Tuning a minibinder against a bacterial NifU-like protein

The target is a bacterial protein containing a NifU N-terminal domain, a fold associated with iron-sulfur cluster assembly. The site considered here combines helical surfaces with neighboring cysteine-bearing loops.

Target sequence: MNMESMYQEVILDHYKNPQHAGLREPHDCEVHHVNPSCGDELTLRVKLSGDGSTVEDVSYEAEGCSISQASTSVMAEEVIGLKVEDAMAKLEDFEKMITSRGKYEGDEDLIGDGIAFSGVAKYPARVKCALLGWKAFQAATAEALEEK

The binder has 65 residues and starts as: NDILEDKLIIILDTIDHIERTIKYGKRYPPGSEEYKKHYEERIKPGFEELEERIKKYLDEYKASQ

The two are predicted to dock like this:
Amino acid sequence: MNMESMYQEVILDHYKNPQHAGLREPHDCEVHHVNPSCGDELTLRVKLSGDGSTVEDVSYEAEGCSISQASTSVMAEEVIGLKVEDAMAKLEDFEKMITSRGKYEGDEDLIGDGIAFSGVAKYPARVKCALLGWKAFQAATAEALEEK
Amino acid sequence: NDILEDKLIIILDTIDHIERTIKYGKRYPPGSEEYKKHYEERIKPGFEELEERIKKYLDEYKASQ
């Protein structure tokens, strides 16, 4: 077992080099989410295709711990360019993994680099940090779809 | 040393996380049940994580001597 299971190299890389960060236009919806346990904050924008079927862009501005920032970076990298349905399947597997208390390691075929977060599930104080970006994406996408 | 630097970055991040949970707890009235719950569920586990990490890294250092 890696002694650094929560801070795998992938996580540190996404923290040091966040992908798709910075609020961008055009966007269909913007949400602001706060982690209720520690106050980590995220503003996230989603842009869907005209028919709402595809995630065209995700952009964000985050203030928080390395776990929340890295997870949001992985999420953005995973979902951009996908059908909304496929992006939601990734979210479902990631959430299942992170809320499992380490009992489910995740499906690498679905969540890619997100599997690096399986160790975070063992730290209850960080679980909501890891979910912040994924839940914000879910909320923004749902709202954007309602308005189409 | 990249390994040592990464361990120090992790320790600093853990400390920063604890500081943010302490700051967030100031939203609750002093002595309130809400504060007590926040402390037990969020702040205290942060300190336990920090202690666990420091002990682990110290053990690794001693094993490498």

All structures and effects described here come from computation, not laboratory measurement. Each mutant is built on, and compared with, the best design so far, called the baseline.

Problem: The starting design has no reliably modelled position on the target, so Asp6, in the binder's first helix, has no contacts to assign. What does Asp6→Ile do?

Solution: It is predicted to stabilize the complex greatly, and the mutant becomes the baseline. Ile6 rests against target Glu9. Removing a negative charge beside that glutamate probably relieves repulsion.

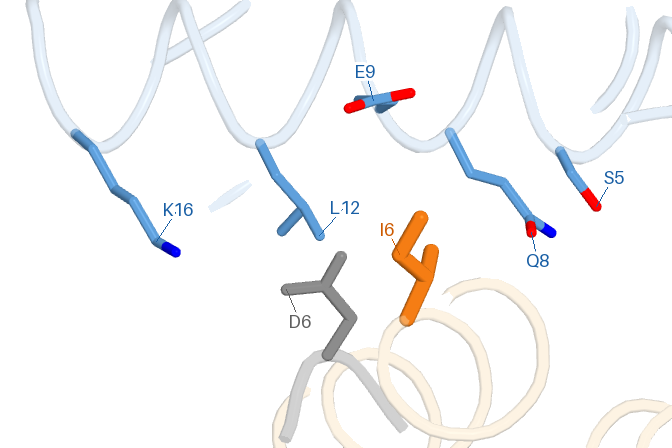
Asp6→Ile, with the old side chain in gray, the new one in orange, and target residues including Gln8, Glu9 and Leu12 in blue. These views use one predicted model apiece and draw its polar contacts as dashes; only those that persist from model to model count as bonds in the text.

Problem: Arg53, in the binder's second helix, lies against target Tyr123. How does Arg53→Phe fare?

Solution: It is expected to hurt badly, so Arg53 stays. The binder can no longer be placed with confidence, leaving no contacts to explain why.

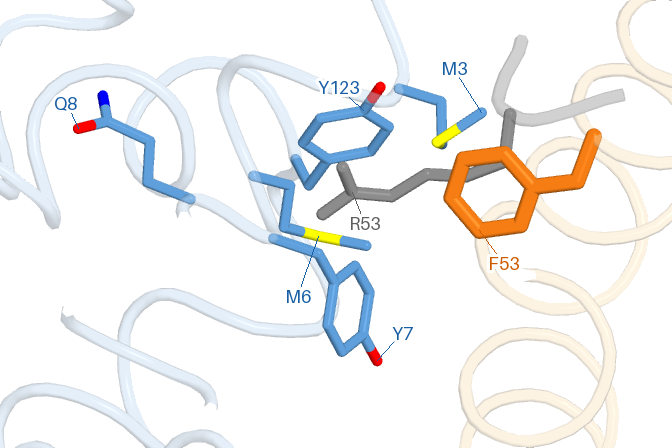
Arg53→Phe, with target Met6, Tyr7 and Tyr123.

Problem: First-helix Arg20 forms a salt bridge with target Asp40 and touches Gly64, while second-helix Glu52 contacts target Tyr123. What follows from Arg20→Ile plus Glu52→Asp?

Solution: The mutant is predicted to bind far more weakly and is set aside. Ile20 meets target Cys38 and Gly39, Asp52 adds a hydrogen bond to Tyr123, and binder Lys7 loses its salt bridge to target Glu4. The lost charge pairs may be responsible, but this mutant cannot separate the two changes.

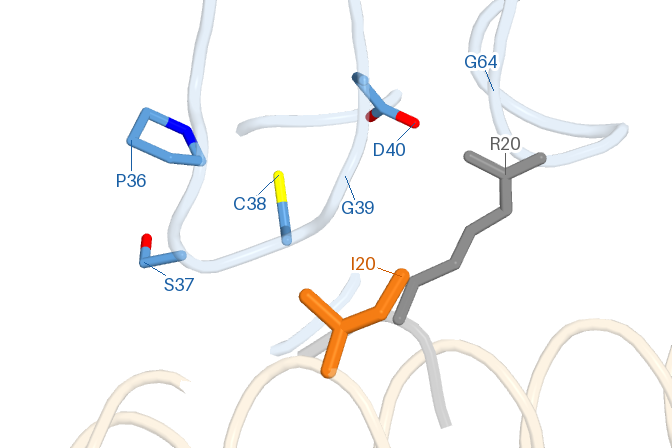
Arg20→Ile, with target Cys38, Gly39, Asp40 and Gly64.

Problem: Second-helix Arg42 hydrogen-bonds to target Ser37 and lies against Lys128. What happens with Arg42→Asn?

Solution: This change is predicted to boost binding and joins the baseline. Asn42 keeps the Ser37 bond without crowding Lys128, probably sparing the interface repulsion between positive charges.

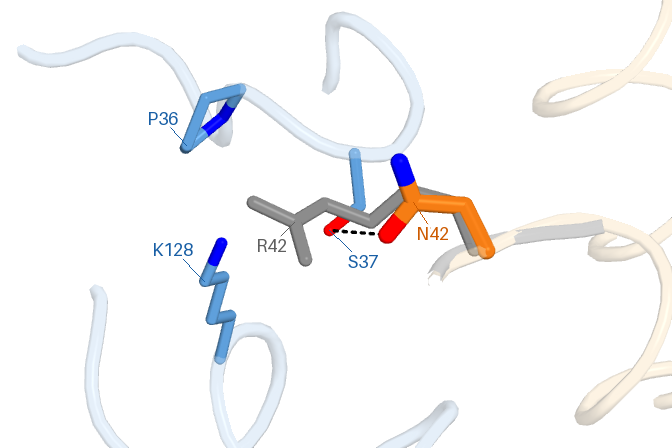
Arg42→Asn, with target Pro36, Ser37 and Lys128.

Problem: Ile3, early in the first helix, contacts target Met1 and Ser5. What is the effect of Ile3→Val?

Solution: Predicted binding is essentially unchanged, and Ile3 remains. The shorter valine only grazes both residues, suggesting that these contacts contribute little.

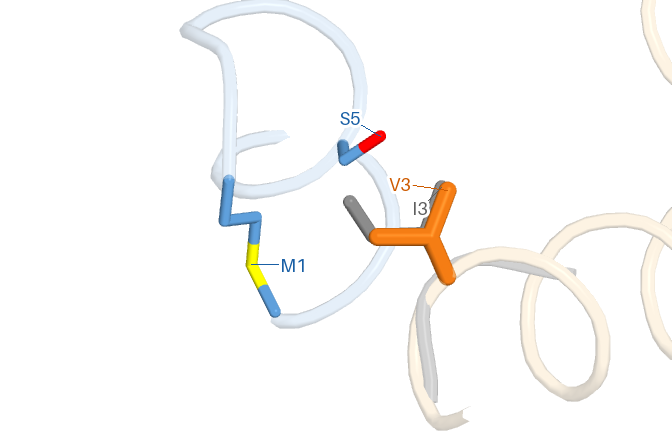
Ile3→Val, with target Met1 and Ser5.

Problem: Binder Arg20 pairs with target Asp40 and touches Gly64. Second-helix Glu49 lies against target Tyr123 and forms a salt bridge with Arg126. What about Arg20→Lys with Glu49→Asp?

Solution: Together they are predicted to diminish binding, and neither is kept. Lys20 holds Asp40 but leaves Gly64, while Asp49 keeps Tyr123 but loses Arg126. Both charges are conserved, so side-chain reach and shape likely matter at one or both positions.

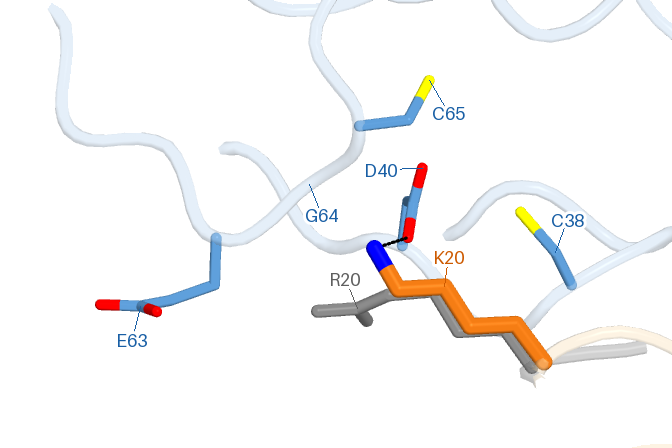
Arg20→Lys, with target Asp40 and Gly64.

Problem: First-helix Asp13 hydrogen-bonds to the backbone and side chain of target Ser66 and forms a salt bridge with Arg126. How does Asp13→Ile compare?

Solution: It is predicted to destabilize the complex, so the baseline stands. Ile13 still touches Ser66, but a hydrocarbon side chain cannot hydrogen-bond, which may explain the loss.

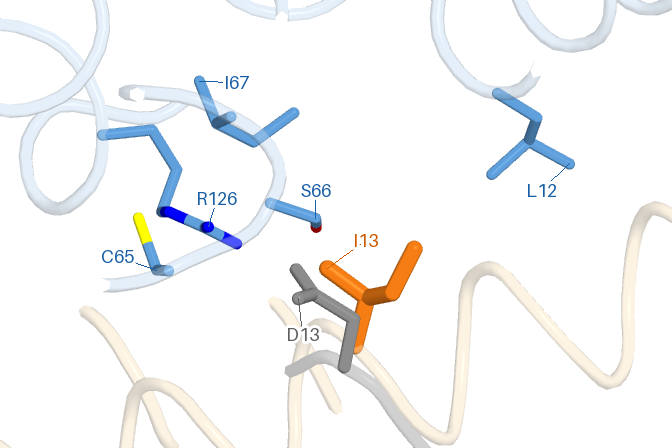
Asp13→Ile, with target Ser66 and Arg126.

Problem: Binder Asp13 engages target Ser66 and Arg126, and binder Asn42 bonds to target Ser37. What do Asp13→Trp and Asn42→Ser do together?

Solution: The mutant is predicted to bind about as tightly as the baseline and is not adopted. Trp13 loses the salt bridge but hydrogen-bonds to Ser66 and spreads over target Ile11, Leu12, Tyr15 and Ile67. Ser42 preserves the Ser37 bond. The extra packing may offset what is lost, though neither change is tested alone.

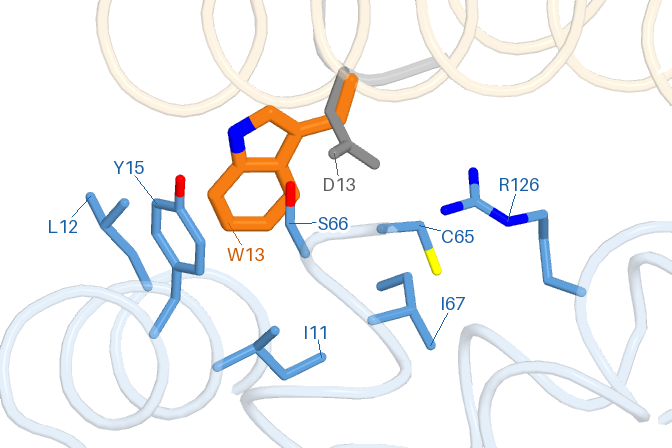
Asp13→Trp, with target Ile11, Leu12, Tyr15, Ser66 and Ile67.

Problem: First-helix Ile10 sits against target Gln8. What comes of Ile10→Phe?

Solution: The change is expected to help and is carried forward. Phe10 reaches target Ile11 as well as Gln8, plausibly covering more nonpolar surface. Nearby, binder Thr14 gains a hydrogen bond to target Arg126, and binder His17 trades contacts with target Cys65 and Cys129 for a bond to the Ala125 backbone.

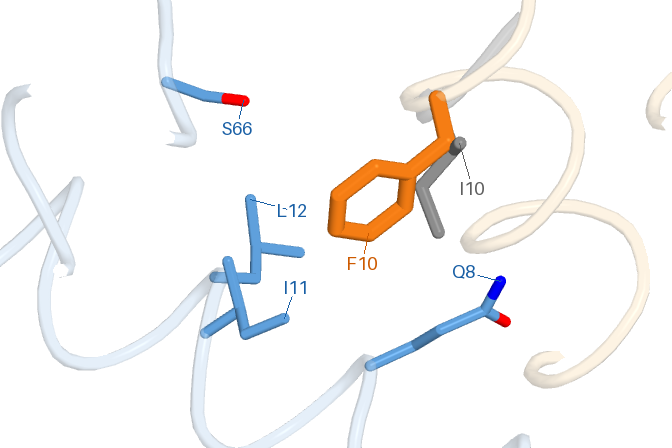
Ile10→Phe, with target Gln8, Ile11 and Leu12.

Problem: Binder Asp13 still bonds to target Ser66 and Arg126. What does Asp13→Glu, one carbon longer, do?

Solution: It is expected to make little difference, and Asp13 stays. Glu13 gives up the salt bridge and the backbone bond but keeps a hydrogen bond to Ser66. Tryptophan also bonds to Ser66 and isoleucine does not, so this may be the interaction that matters most here.

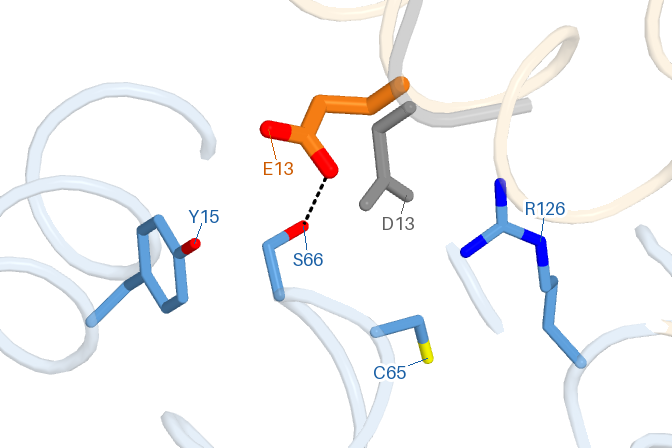
Asp13→Glu, with target Tyr15, Ser66 and Arg126.

Problem: Binder Asp13 and Glu49 both pair with target Arg126, and they contact Ser66 and Tyr123, respectively. How does Asp13→Phe with Glu49→Arg turn out?

Solution: The pair is predicted to destabilize the complex severely and is dropped. No dependable bound arrangement emerges. Removing both acidic partners of Arg126 while adding a positive charge nearby is a plausible cause, as is losing the Ser66 bonds.

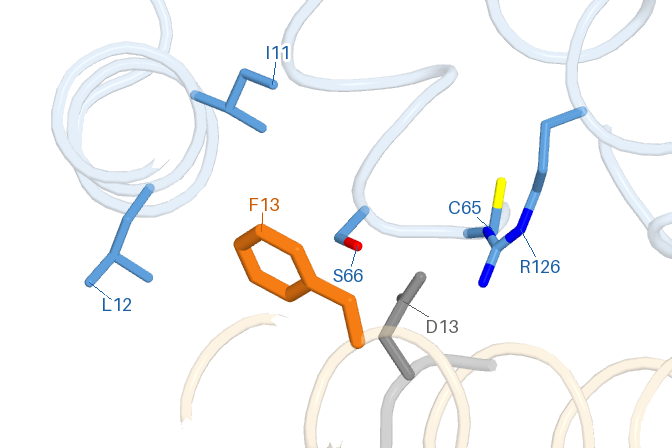
Asp13→Phe, with target Leu12, Ser66 and Arg126.

Problem: Binder Ile6 now contacts target Gln8, Glu9 and Leu12. What happens with Ile6→Pro?

Solution: Predicted stability hardly moves, and Ile6 is retained. Proline, which often disrupts helices, only brushes those residues. This suggests that the earlier gain owes more to removing aspartate than to packing by isoleucine.

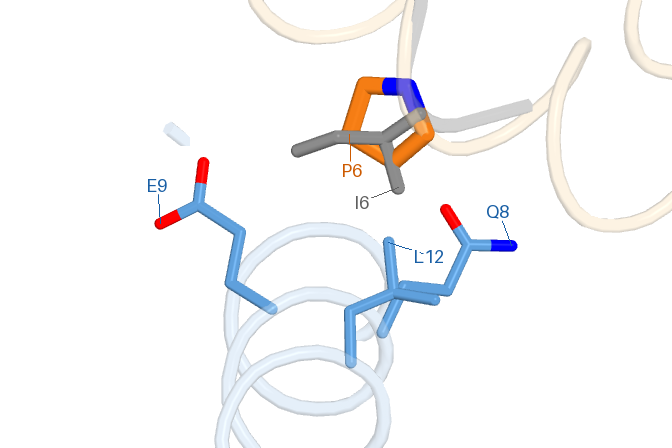
Ile6→Pro, with target Gln8, Glu9 and Leu12.

Problem: Second-helix Gly46 makes only glancing contact with target Ala125. What does Gly46→Asp bring?

Solution: It is expected neither to help nor to hurt, so Gly46 stays. Aspartate also scarcely reaches Ala125, so the position probably adds little to the interface.

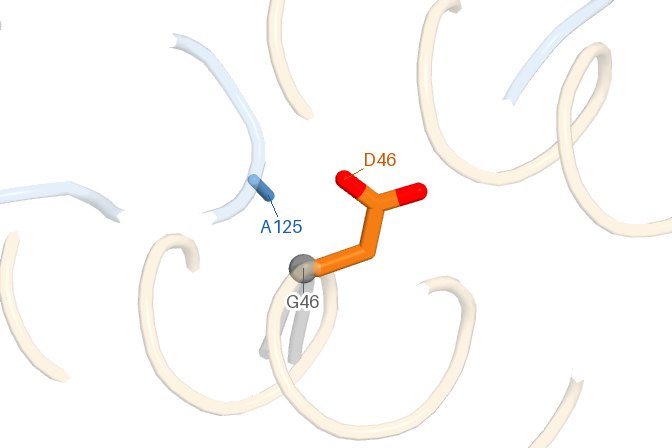
Gly46→Asp, with target Ala125.

Problem: Binder Arg20 lies against target Asp40 in a salt bridge. How does Arg20→Ile fare on its own?

Solution: This mutant is predicted to bind more weakly, and Arg20 is kept. Ile20 touches target Cys38 instead, and hydrogen bonds from binder Asp13 to the Ser66 backbone and from binder Thr14 to Arg126 disappear. The new nonpolar contact apparently cannot replace the charge pair.

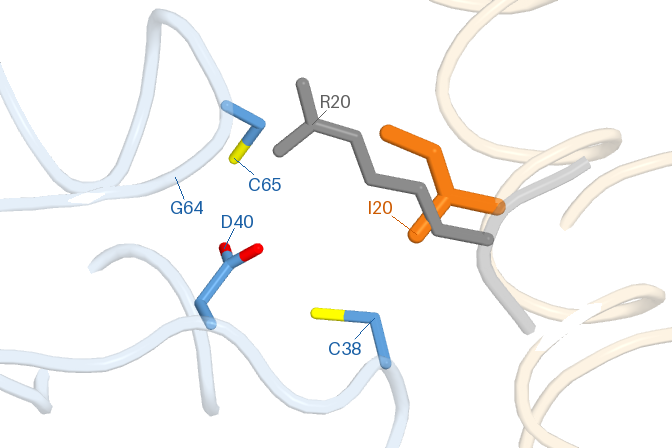
Arg20→Ile, with target Cys38 and Asp40.

Problem: First-helix Ile9 leans on target Leu12. What is the effect of Ile9→Val?

Solution: Binding is predicted to stay about level, and the baseline is unchanged. Val9 still reaches Leu12, so the extra carbon seems dispensable.

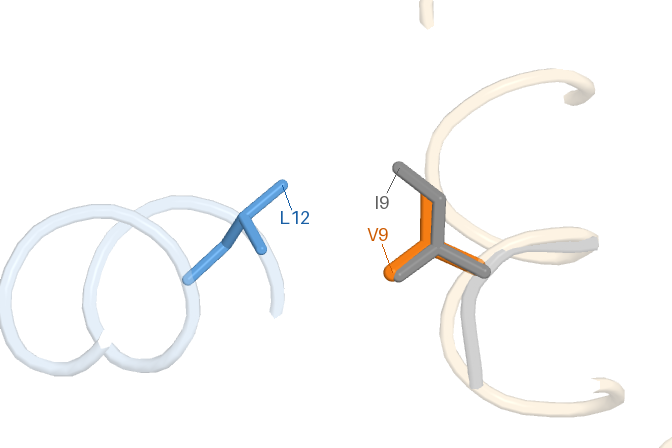
Ile9→Val, with target Leu12.

Problem: Binder Ile9 touches target Leu12, and binder Glu52 touches target Tyr123. What follows from Ile9→His plus Glu52→Asp?

Solution: The mutant is predicted to bind more tightly, and both changes enter the baseline. His9 keeps Leu12, adds target Tyr15 and hydrogen-bonds to Ser66, while Asp52 hydrogen-bonds to Tyr123. Binder Lys7 also gains a bond to target Gln8. Adding polar bonds without sacrificing packing probably helps, but neither change can be credited alone.

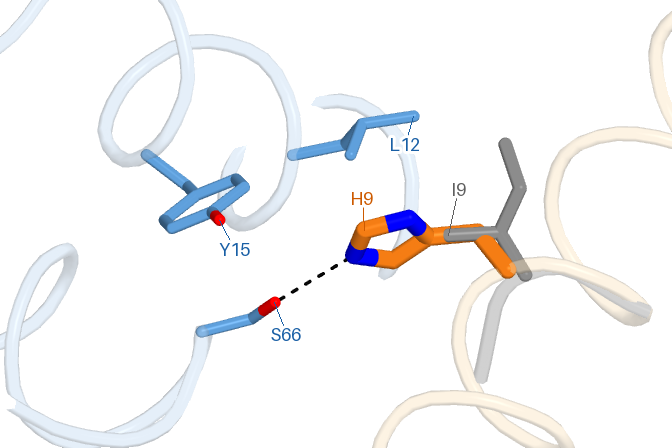
Ile9→His, with target Leu12, Tyr15 and Ser66.

That mutant is the best design overall. It carries Asp6→Ile, Ile9→His, Ile10→Phe, Arg42→Asn and Glu52→Asp, has a confidently modelled interface, and is predicted to bind far more tightly than the start.

Its sequence is: NDILEIKLHFILDTIDHIERTIKYGKRYPPGSEEYKKHYEENIKPGFEELEDRIKKYLDEYKASQ

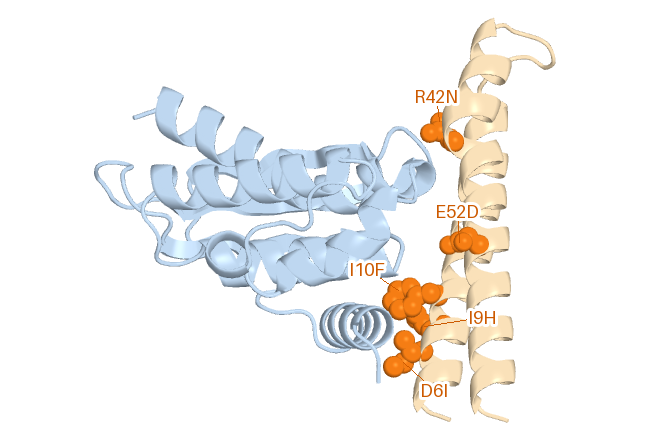
The whole final complex, with the target in pale blue, the binder in pale orange, and side chains that differ from the start as orange spheres.

Along the binder's first helix, the predictions favor an uncharged residue at position 6 beside target Glu9, and an aromatic ring at 10 over Gln8, Ile11 and Leu12. They also favor a hydrogen-bonding side chain at 13 for target Ser66, and arginine at 20 for Asp40.

Along the second helix, they favor a neutral polar residue at 42 for target Ser37, glutamate at 49 within reach of Arg126, and arginine at 53 against Tyr123, although position 49 is tested only in paired changes. Histidine at 9 and aspartate at 52 are favored together, each adding a hydrogen bond. The predictions argue against placing like charges beside target Glu9, Lys128 or probably Arg126, and against trading the binder's polar contacts at 13 and 20 for purely nonpolar ones.